# Changing a nanobody against malonate decarboxylase acyl carrier protein

The target is the acyl carrier protein of bacterial malonate decarboxylase, and the binder is a 124-residue nanobody.

Target sequence: METLNFKYAATKKISNRAHVGVVGSGDLEVLMEPSNDNFATVVIRTRFDGYKEIWKNILDEFFSTNAVAASFEINDFGATPGMVSMRLFQALEVSENE

Starting nanobody: QVQLVESGGGLVQAGGSLTLSCVASGRTEILWAMGWFRQAPGKEREFVAAINLFSGTTNYADSVKGRFTISRDDAKNTVYLQMNSLKPEETAVYYCAAALSEDYGPRESDFKYWGQGTQVTVSS

Predicted starting complex, target first:
Amino acid sequence: METLNFKYAATKKISNRAHVGVVGSGDLEVLMEPSNDNFATVVIRTRFDGYKEIWKNILDEFFSTNAVAASFEINDFGATPGMVSMRLFQALEVSENE
Amino acid sequence: QVQLVESGGGLVQAGGSLTLSCVASGRTEILWAMGWFRQAPGKEREFVAAINLFSGTTNYADSVKGRFTISRDDAKNTVYLQMNSLKPEETAVYYCAAALSEDYGPRESDFKYWGQGTQVTVSS
């Protein structure tokens, strides 16, 4: 079990908080809050140690096109990279609808 | 996507100096850091230097400290590598690289975007 922290520069604002995903094996929970600063901050609590590089690769890819100013809290229960990406995009979609 | 374009490579005598430039262009994506890696023939690509685009903090490989200086011109989206007192073993292709997150270090996997490379040849 480890906690990971990432930070990205971001200027795109979002309208709404988002809460997606479930607490269950093979899934993850994403909580997303609008931020007043120019950063995306990500806190990850994961069941498994030693996967920081995989998380960074997923987040680098996500934020390369979706650099929104928000705080992300991720609780991971063994999700695949594809599931992580899906939940991030789902949270983004919820957060951008007005 | 960000495009990185290096320039300034060439042939220089040992003990000489050379300045490399890297221009970031393309769709607007905010970069956290830019830096340089190099790859000599038959060797792995190695970290040379990086600059944090927010704080201005610089980091250097031990082998180049005191001789190389990384700097930036934010108005031109350009990063420079001033290389002084060049040695023949510094002959390599030099690559510009960019990182998206605060969590970047001297590893290739910490950098998302890469240039095509520019050849630096240091003759004895």

The site combines a strand surface (Phe6 to Ala9, plus Phe39), the loop residues Thr11 and Ala67, and a helical stretch from Lys52 to Thr65 that carries both positive and negative charges. Numbering runs sequentially along each chain and follows no antibody scheme. The nanobody's binding loops are called CDR1, CDR2 and CDR3.

All structures and outcomes here come from a model's predictions, and none was measured. Each design changes the nanobody and is compared with the parent sequence, the best one so far.

## Design 1: Asp103→His

What happens when histidine replaces this CDR3 aspartate?

Result: Predicted affinity falls sharply. Asp103 forms a salt bridge with target Lys52, and the variant cannot be placed with confidence. Histidine is bulkier and has no negative charge, so losing that pairing is a plausible cause.

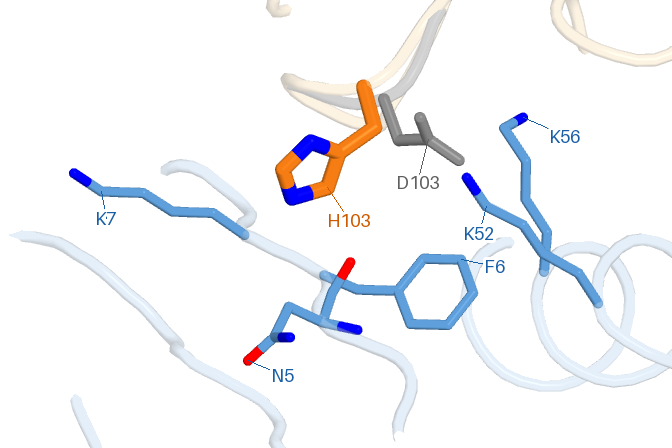
Asp103→His laid onto the parent's pose, with the old side chain gray, the new one orange, and target residues including Lys52 and Lys56 blue. Each close-up shows one of several predicted models, with close polar atoms joined by dashes; the text goes by what most predictions agree on, which may be fewer bonds.

## Design 2: Leu100→Lys/Asp103→Thr/Tyr113→Val

How does CDR3 respond to these three changes together?

Result: The design ranks far lower, with no reliable pose. In the parent, Leu100 rests against target Tyr8, Asp60 and Ser64, Asp103 pairs with target Lys52, and Tyr113 grazes target Ser64. Putting charge into a packing position and removing the acid could both hurt, but their effects cannot be separated here.

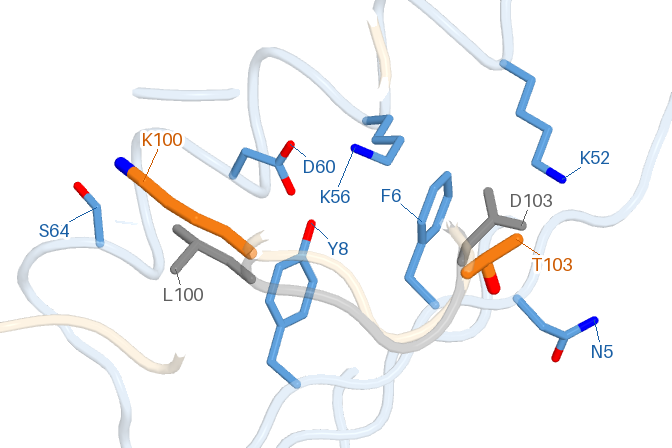
Leu100→Lys/Asp103→Thr overlaid on the parent's pose, near target Tyr8, Lys52, Asp60 and Ser64.

## Design 3: Ile30→Val/Ser101→Gly/Ser109→Ile

What if two side chains shrink while a third becomes hydrophobic?

Result: By the model, this nanobody is much less likely to bind, and its placement is uncertain. The parent's Ile30 touches target Ala9 and Thr11, Ser101 lies against target Tyr8, and Ser109 hydrogen-bonds to target Glu53. Glycine may loosen CDR3, and an isoleucine side chain cannot make that hydrogen bond.

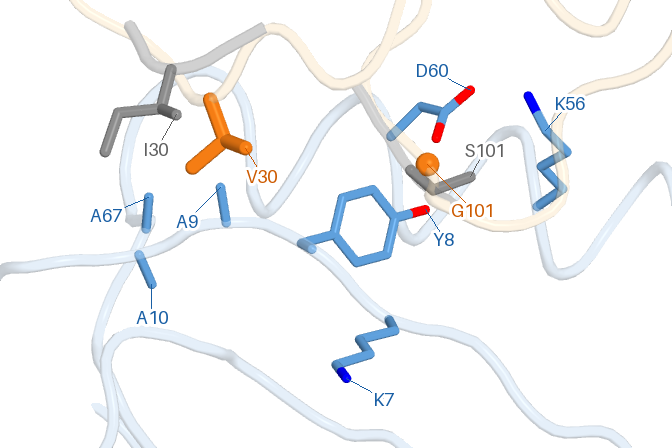
Ile30→Val/Ser101→Gly laid onto the parent's pose, beside target Tyr8 and Ala9.

## Design 4: Tyr113→Val

What does this change from design 2 do alone?

Result: It scores far below the parent and yields no dependable pose. Tyr113 only brushes target Ser64, so its contacts do not explain the drop. The ring may instead support the shape of CDR3.

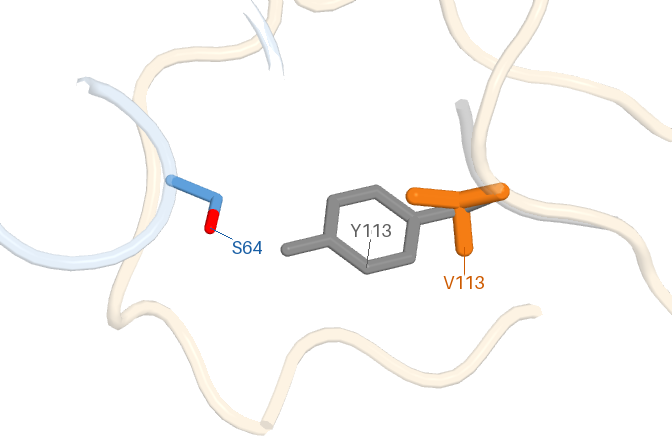
Tyr113→Val superimposed on the parent's pose, near target Ser64.

## Design 5: Leu100→Val

Does it matter which hydrophobic residue sits here?

Result: The valine variant is expected to be a much weaker binder, and the model cannot settle its position. Valine is shorter and branches closer to the backbone, so it may fail to reach target Tyr8, Asp60 and Ser64 as leucine does.

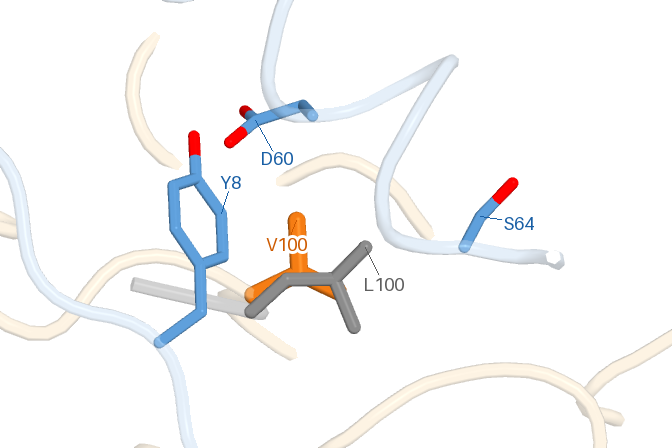
Leu100→Val overlaid on the parent's pose, with target Tyr8, Asp60 and Ser64.

## Design 6: Phe54→Asp

What follows when an aromatic ring in CDR2 becomes a small acid?

Result: Predicted affinity rises greatly, and this becomes the parent sequence. Phe54 lies against target Ala9, whereas Asp54 has no persistent target contact. Elsewhere, binder Ile30 now meets target Ser64, and binder Asp103 gains a backbone hydrogen bond to target Lys56. Binder Asp110 trades its own such bond for packing against that lysine. The gain may therefore come indirectly, through a resettled interface.

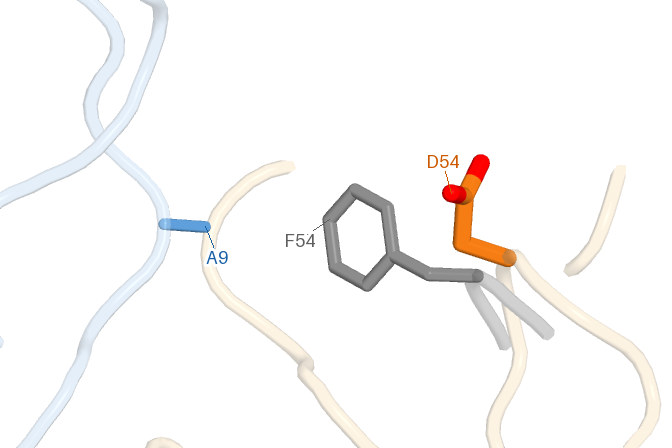
Phe54→Asp beside target Ala9.

## Design 7: Glu29→Lys/Trp32→Val/Asp103→Glu

How do a charge reversal, a smaller hydrophobe and a longer acid combine?

Result: The design ranks about level, and the parent stays. Lys29 only skims target Ala9 and Thr11, where Glu29 packs against the latter. Val32 gives up the tryptophan's contacts with target Lys7, Tyr8 and Phe39 and hardly reaches Ala9.

Glu103 loses the bonds to target Lys52 and Lys56 but packs against target Phe6 and hydrogen-bonds to the backbone of target Lys7. Binder Asp110 also regains its backbone bond to target Lys56. Gains may offset losses.

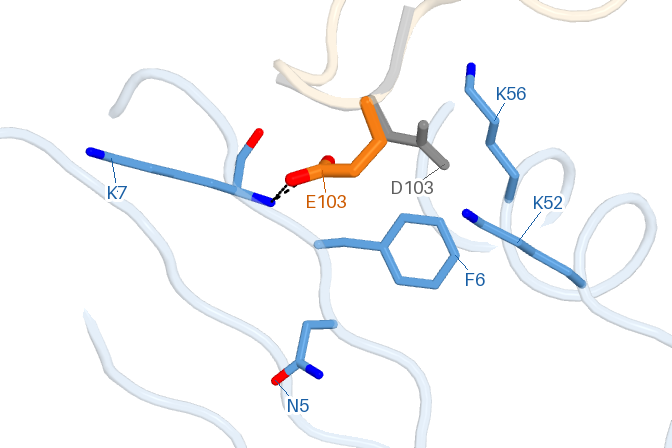
Asp103→Glu among target Phe6, Lys7, Lys52 and Lys56.

## Design 8: Glu29→Ser/Asp54→Phe/Thr57→Ser

What if phenylalanine returns, accompanied by two serines?

Result: Predicted affinity is essentially unchanged, so the parent is kept. Ser29 has only a glancing contact with target Ala9 and Thr11, Phe54 packs against target Ala9 and Phe39, and binder position 57 has no steady contact either way. Undoing design 6 might have been costly, so the effect of position 54 seems to depend on the accompanying changes.

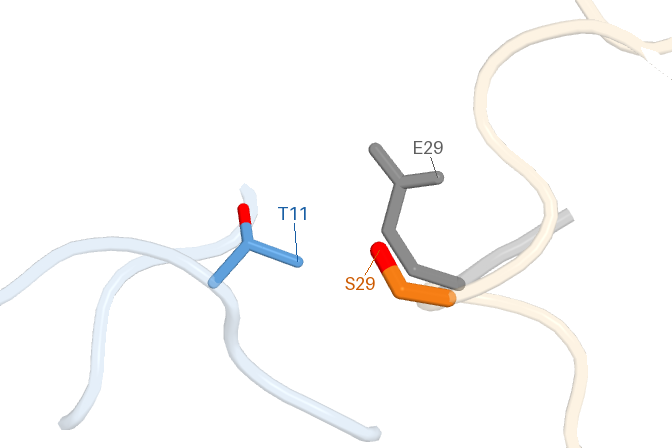
Glu29→Ser next to target Thr11.

## Design 9: Ile30→Tyr/Ser109→Arg/Lys112→Arg

What do three larger side chains do?

Result: This design scores far below the parent. Binder position 30 moves from target Ser64 to Ala67, and binder Glu29 leaves target Thr11. Arg112 keeps the salt bridge to target Glu61. Arg109 still touches target Glu53 but lacks serine's hydrogen bond, and binder Asp110 now sits close to that same glutamate. Repulsion between the acids may contribute.

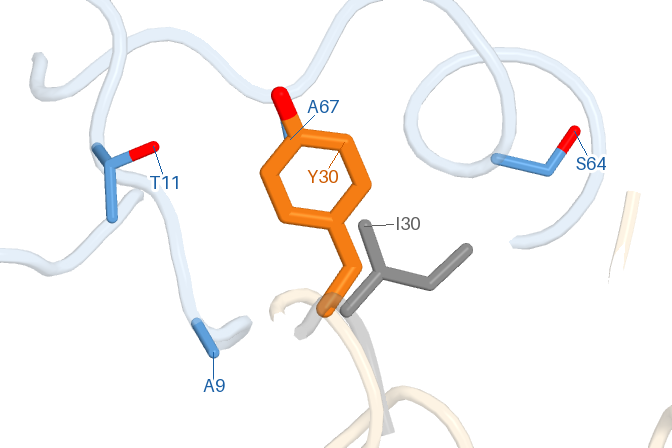
Ile30→Tyr with target Ala9, Thr11, Ser64 and Ala67.

## Design 10: Asp54→Ser

How does a small neutral residue compare with the acid?

Result: A much weaker binder is predicted. Neither residue holds a steady target contact, but the pose shifts and binder Ser109 stops packing against target Glu53. Simply removing the ring therefore seems insufficient to explain design 6, and direct contacts do not reveal what aspartate adds.

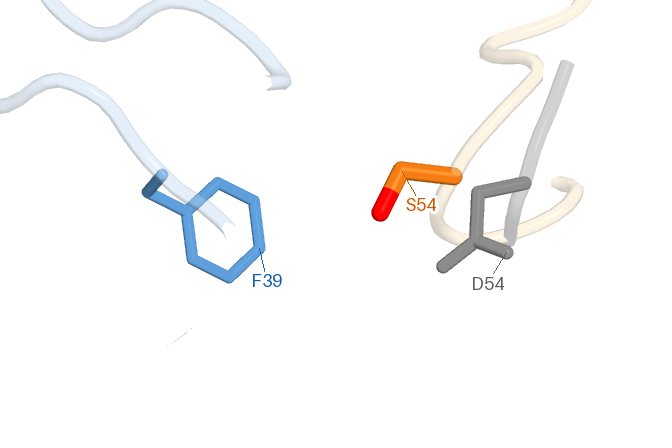
Asp54→Ser shown with target Phe39.

## Design 11: Arg27→Tyr/Leu100→Pro/Ser101→Lys

What happens with tyrosine in CDR1 and a proline–lysine pair in CDR3?

Result: The design ranks far lower and has no trustworthy pose. In the parent, Arg27 hydrogen-bonds to the backbone of target Ser64, while Leu100 and Ser101 both meet target Tyr8. Proline restricts the backbone and could distort this stretch, though any of the changes might be responsible.

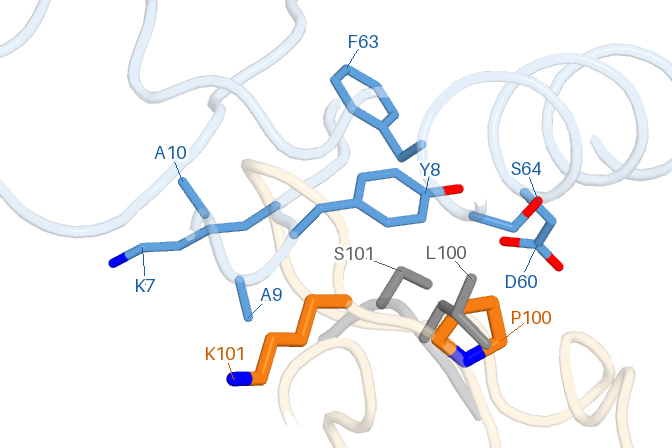
Leu100→Pro/Ser101→Lys laid onto the parent's pose, near target Tyr8, Asp60 and Ser64.

## Design 12: Glu29→Gly/Phe111→Tyr/Lys112→Tyr

What about glycine in CDR1 and two tyrosines in CDR3?

Result: This is expected to be a stronger binder, and it becomes the parent sequence. Tyr112 replaces lysine's salt bridge to target Glu61 with a hydrogen bond and packing, while still lying against target Asp60 and Ser64. A ring with a hydroxyl plausibly suits this polar helix face, covering it while bonding to the acid.

Gly29 barely reaches target Ala9 and Thr11, Tyr111 makes no lasting contact, and binder Ser109 loses its packing against target Glu53. Credit belongs to the three changes jointly.

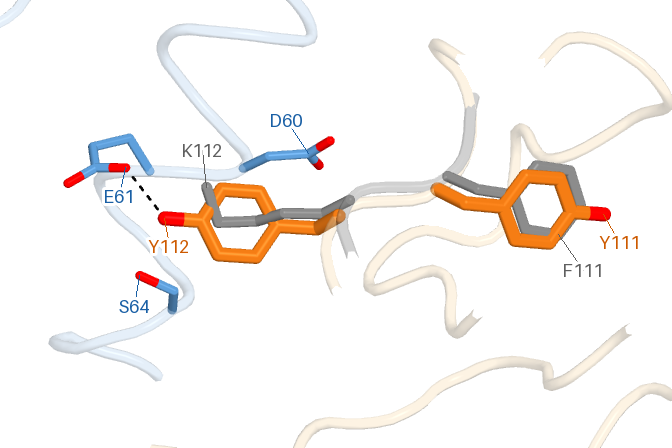
Phe111→Tyr/Lys112→Tyr with target Asp60, Glu61 and Ser64.

## Design 13: Arg107→Pro

How does proline fare in place of this CDR3 arginine?

Result: It scores about the same, and the parent stays. Arg107 forms a salt bridge with target Glu53, while proline makes no stable contact. That bridge appears to add little, as is common when water competes for charged groups.

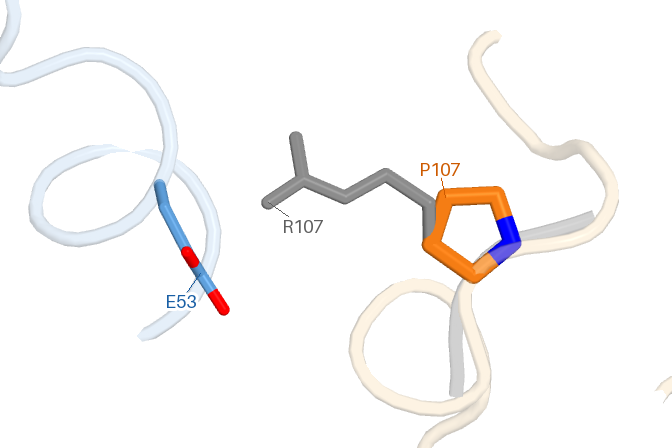
Arg107→Pro near target Glu53.

## Design 14: Ser101→Arg/Ser109→Asn/Tyr113→Gln

What do an arginine and two amides bring to CDR3?

Result: Predicted affinity drops steeply. Arg101 reaches beyond target Tyr8 to Phe6, Lys56 and Asp60, forming a salt bridge with the aspartate but bringing positive charge close to the lysine. Binder Asp103 loses its backbone bond to that lysine, Asn109 loses the hydrogen bond to target Glu53, and Gln113 no longer brushes target Ser64. A new salt bridge need not outweigh the losses that come with it.

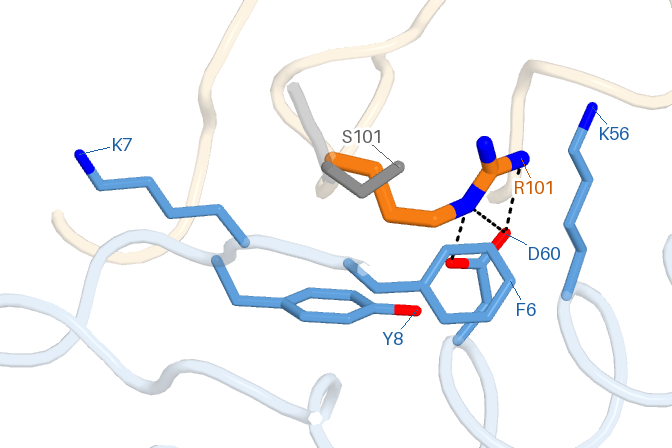
Ser101→Arg among target Phe6, Tyr8, Lys56 and Asp60.

## Design 15: Ile30→Tyr/Leu100→Ile/Ser109→Ile

How do a tyrosine and two isoleucines compare with the parent's residues?

Result: The model finds this design less likely to bind. Tyr30 leaves target Ser64 for Ala9 and Ala10 and hydrogen-bonds to target Thr11. Ile100 keeps leucine's partners, and Ile109 touches target Glu53 without a hydrogen bond. Placing a nonpolar group against that acid may be part of the cost.

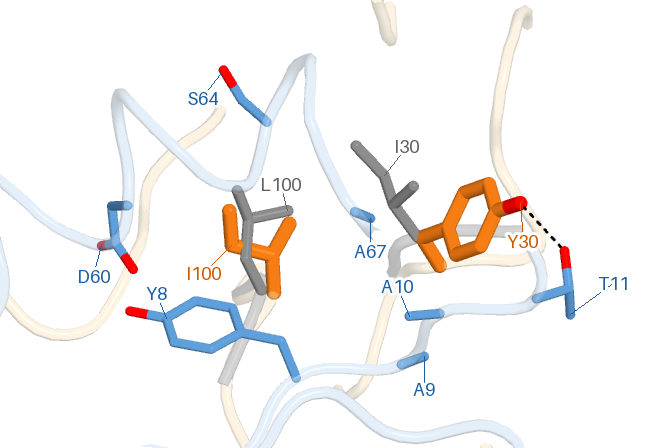
Ile30→Tyr/Leu100→Ile with target Tyr8, Ala9, Thr11, Asp60 and Ser64.

## Design 16: Arg107→Lys

What does exchanging one positive side chain for another do?

Result: The ranking hardly moves, and the parent is retained. Lys107 only grazes target Glu53, so the salt bridge is again lost at no clear cost, in agreement with design 13.

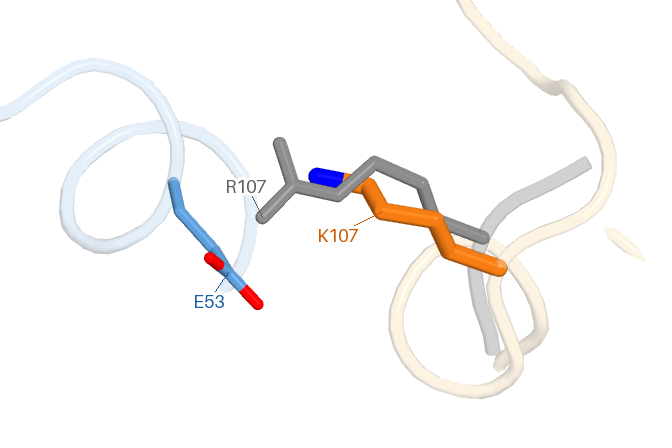
Arg107→Lys beside target Glu53.

## The final sequence

Design 12 is the best overall, carrying Glu29→Gly/Phe54→Asp/Phe111→Tyr/Lys112→Tyr. It ranks far above the start, and its interface is predicted with confidence.

Final nanobody: QVQLVESGGGLVQAGGSLTLSCVASGRTGILWAMGWFRQAPGKEREFVAAINLDSGTTNYADSVKGRFTISRDDAKNTVYLQMNSLKPEETAVYYCAAALSEDYGPRESDYYYWGQGTQVTVSS

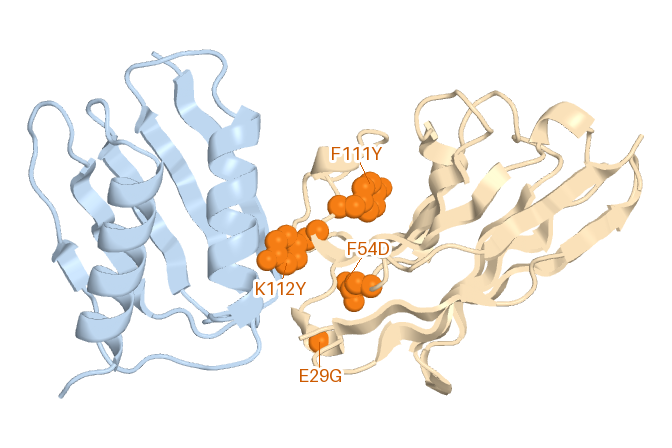
The final complex, with the target pale blue, the binder pale orange, and side chains that differ from the start as orange spheres.

## What does this target want from a binder?

The predictions favor a CDR3 that spans the target's strand and helix. Binder Leu100 provides a hydrophobic link between target Tyr8, Asp60 and Ser64, with a small Ser101 beside it, and binder Glu102 pairs backbone to backbone with target Lys7. Along the helix, the favored side chains are an acid at binder position 103 for target Lys52, a small hydroxyl at 109 for target Glu53, and tyrosine at 112 for target Glu61. Positions 101, 109 and 112 were changed only in combinations, so those preferences are less certain.

In CDR1, Arg27 and Ile30 meet target Ser64, and Trp32 covers the strand surface, although one combination replaces it without a net cost. The predictions also favor binder Asp54 and Tyr113 despite little direct contact, while binder positions 29 and 107 tolerate variety.

The clearest changes to avoid, by the model, are valine at binder position 100 or 113, histidine at 103 and serine at 54. Every combination that replaces binder Ile30, Ser101 or Ser109 also ranks lower.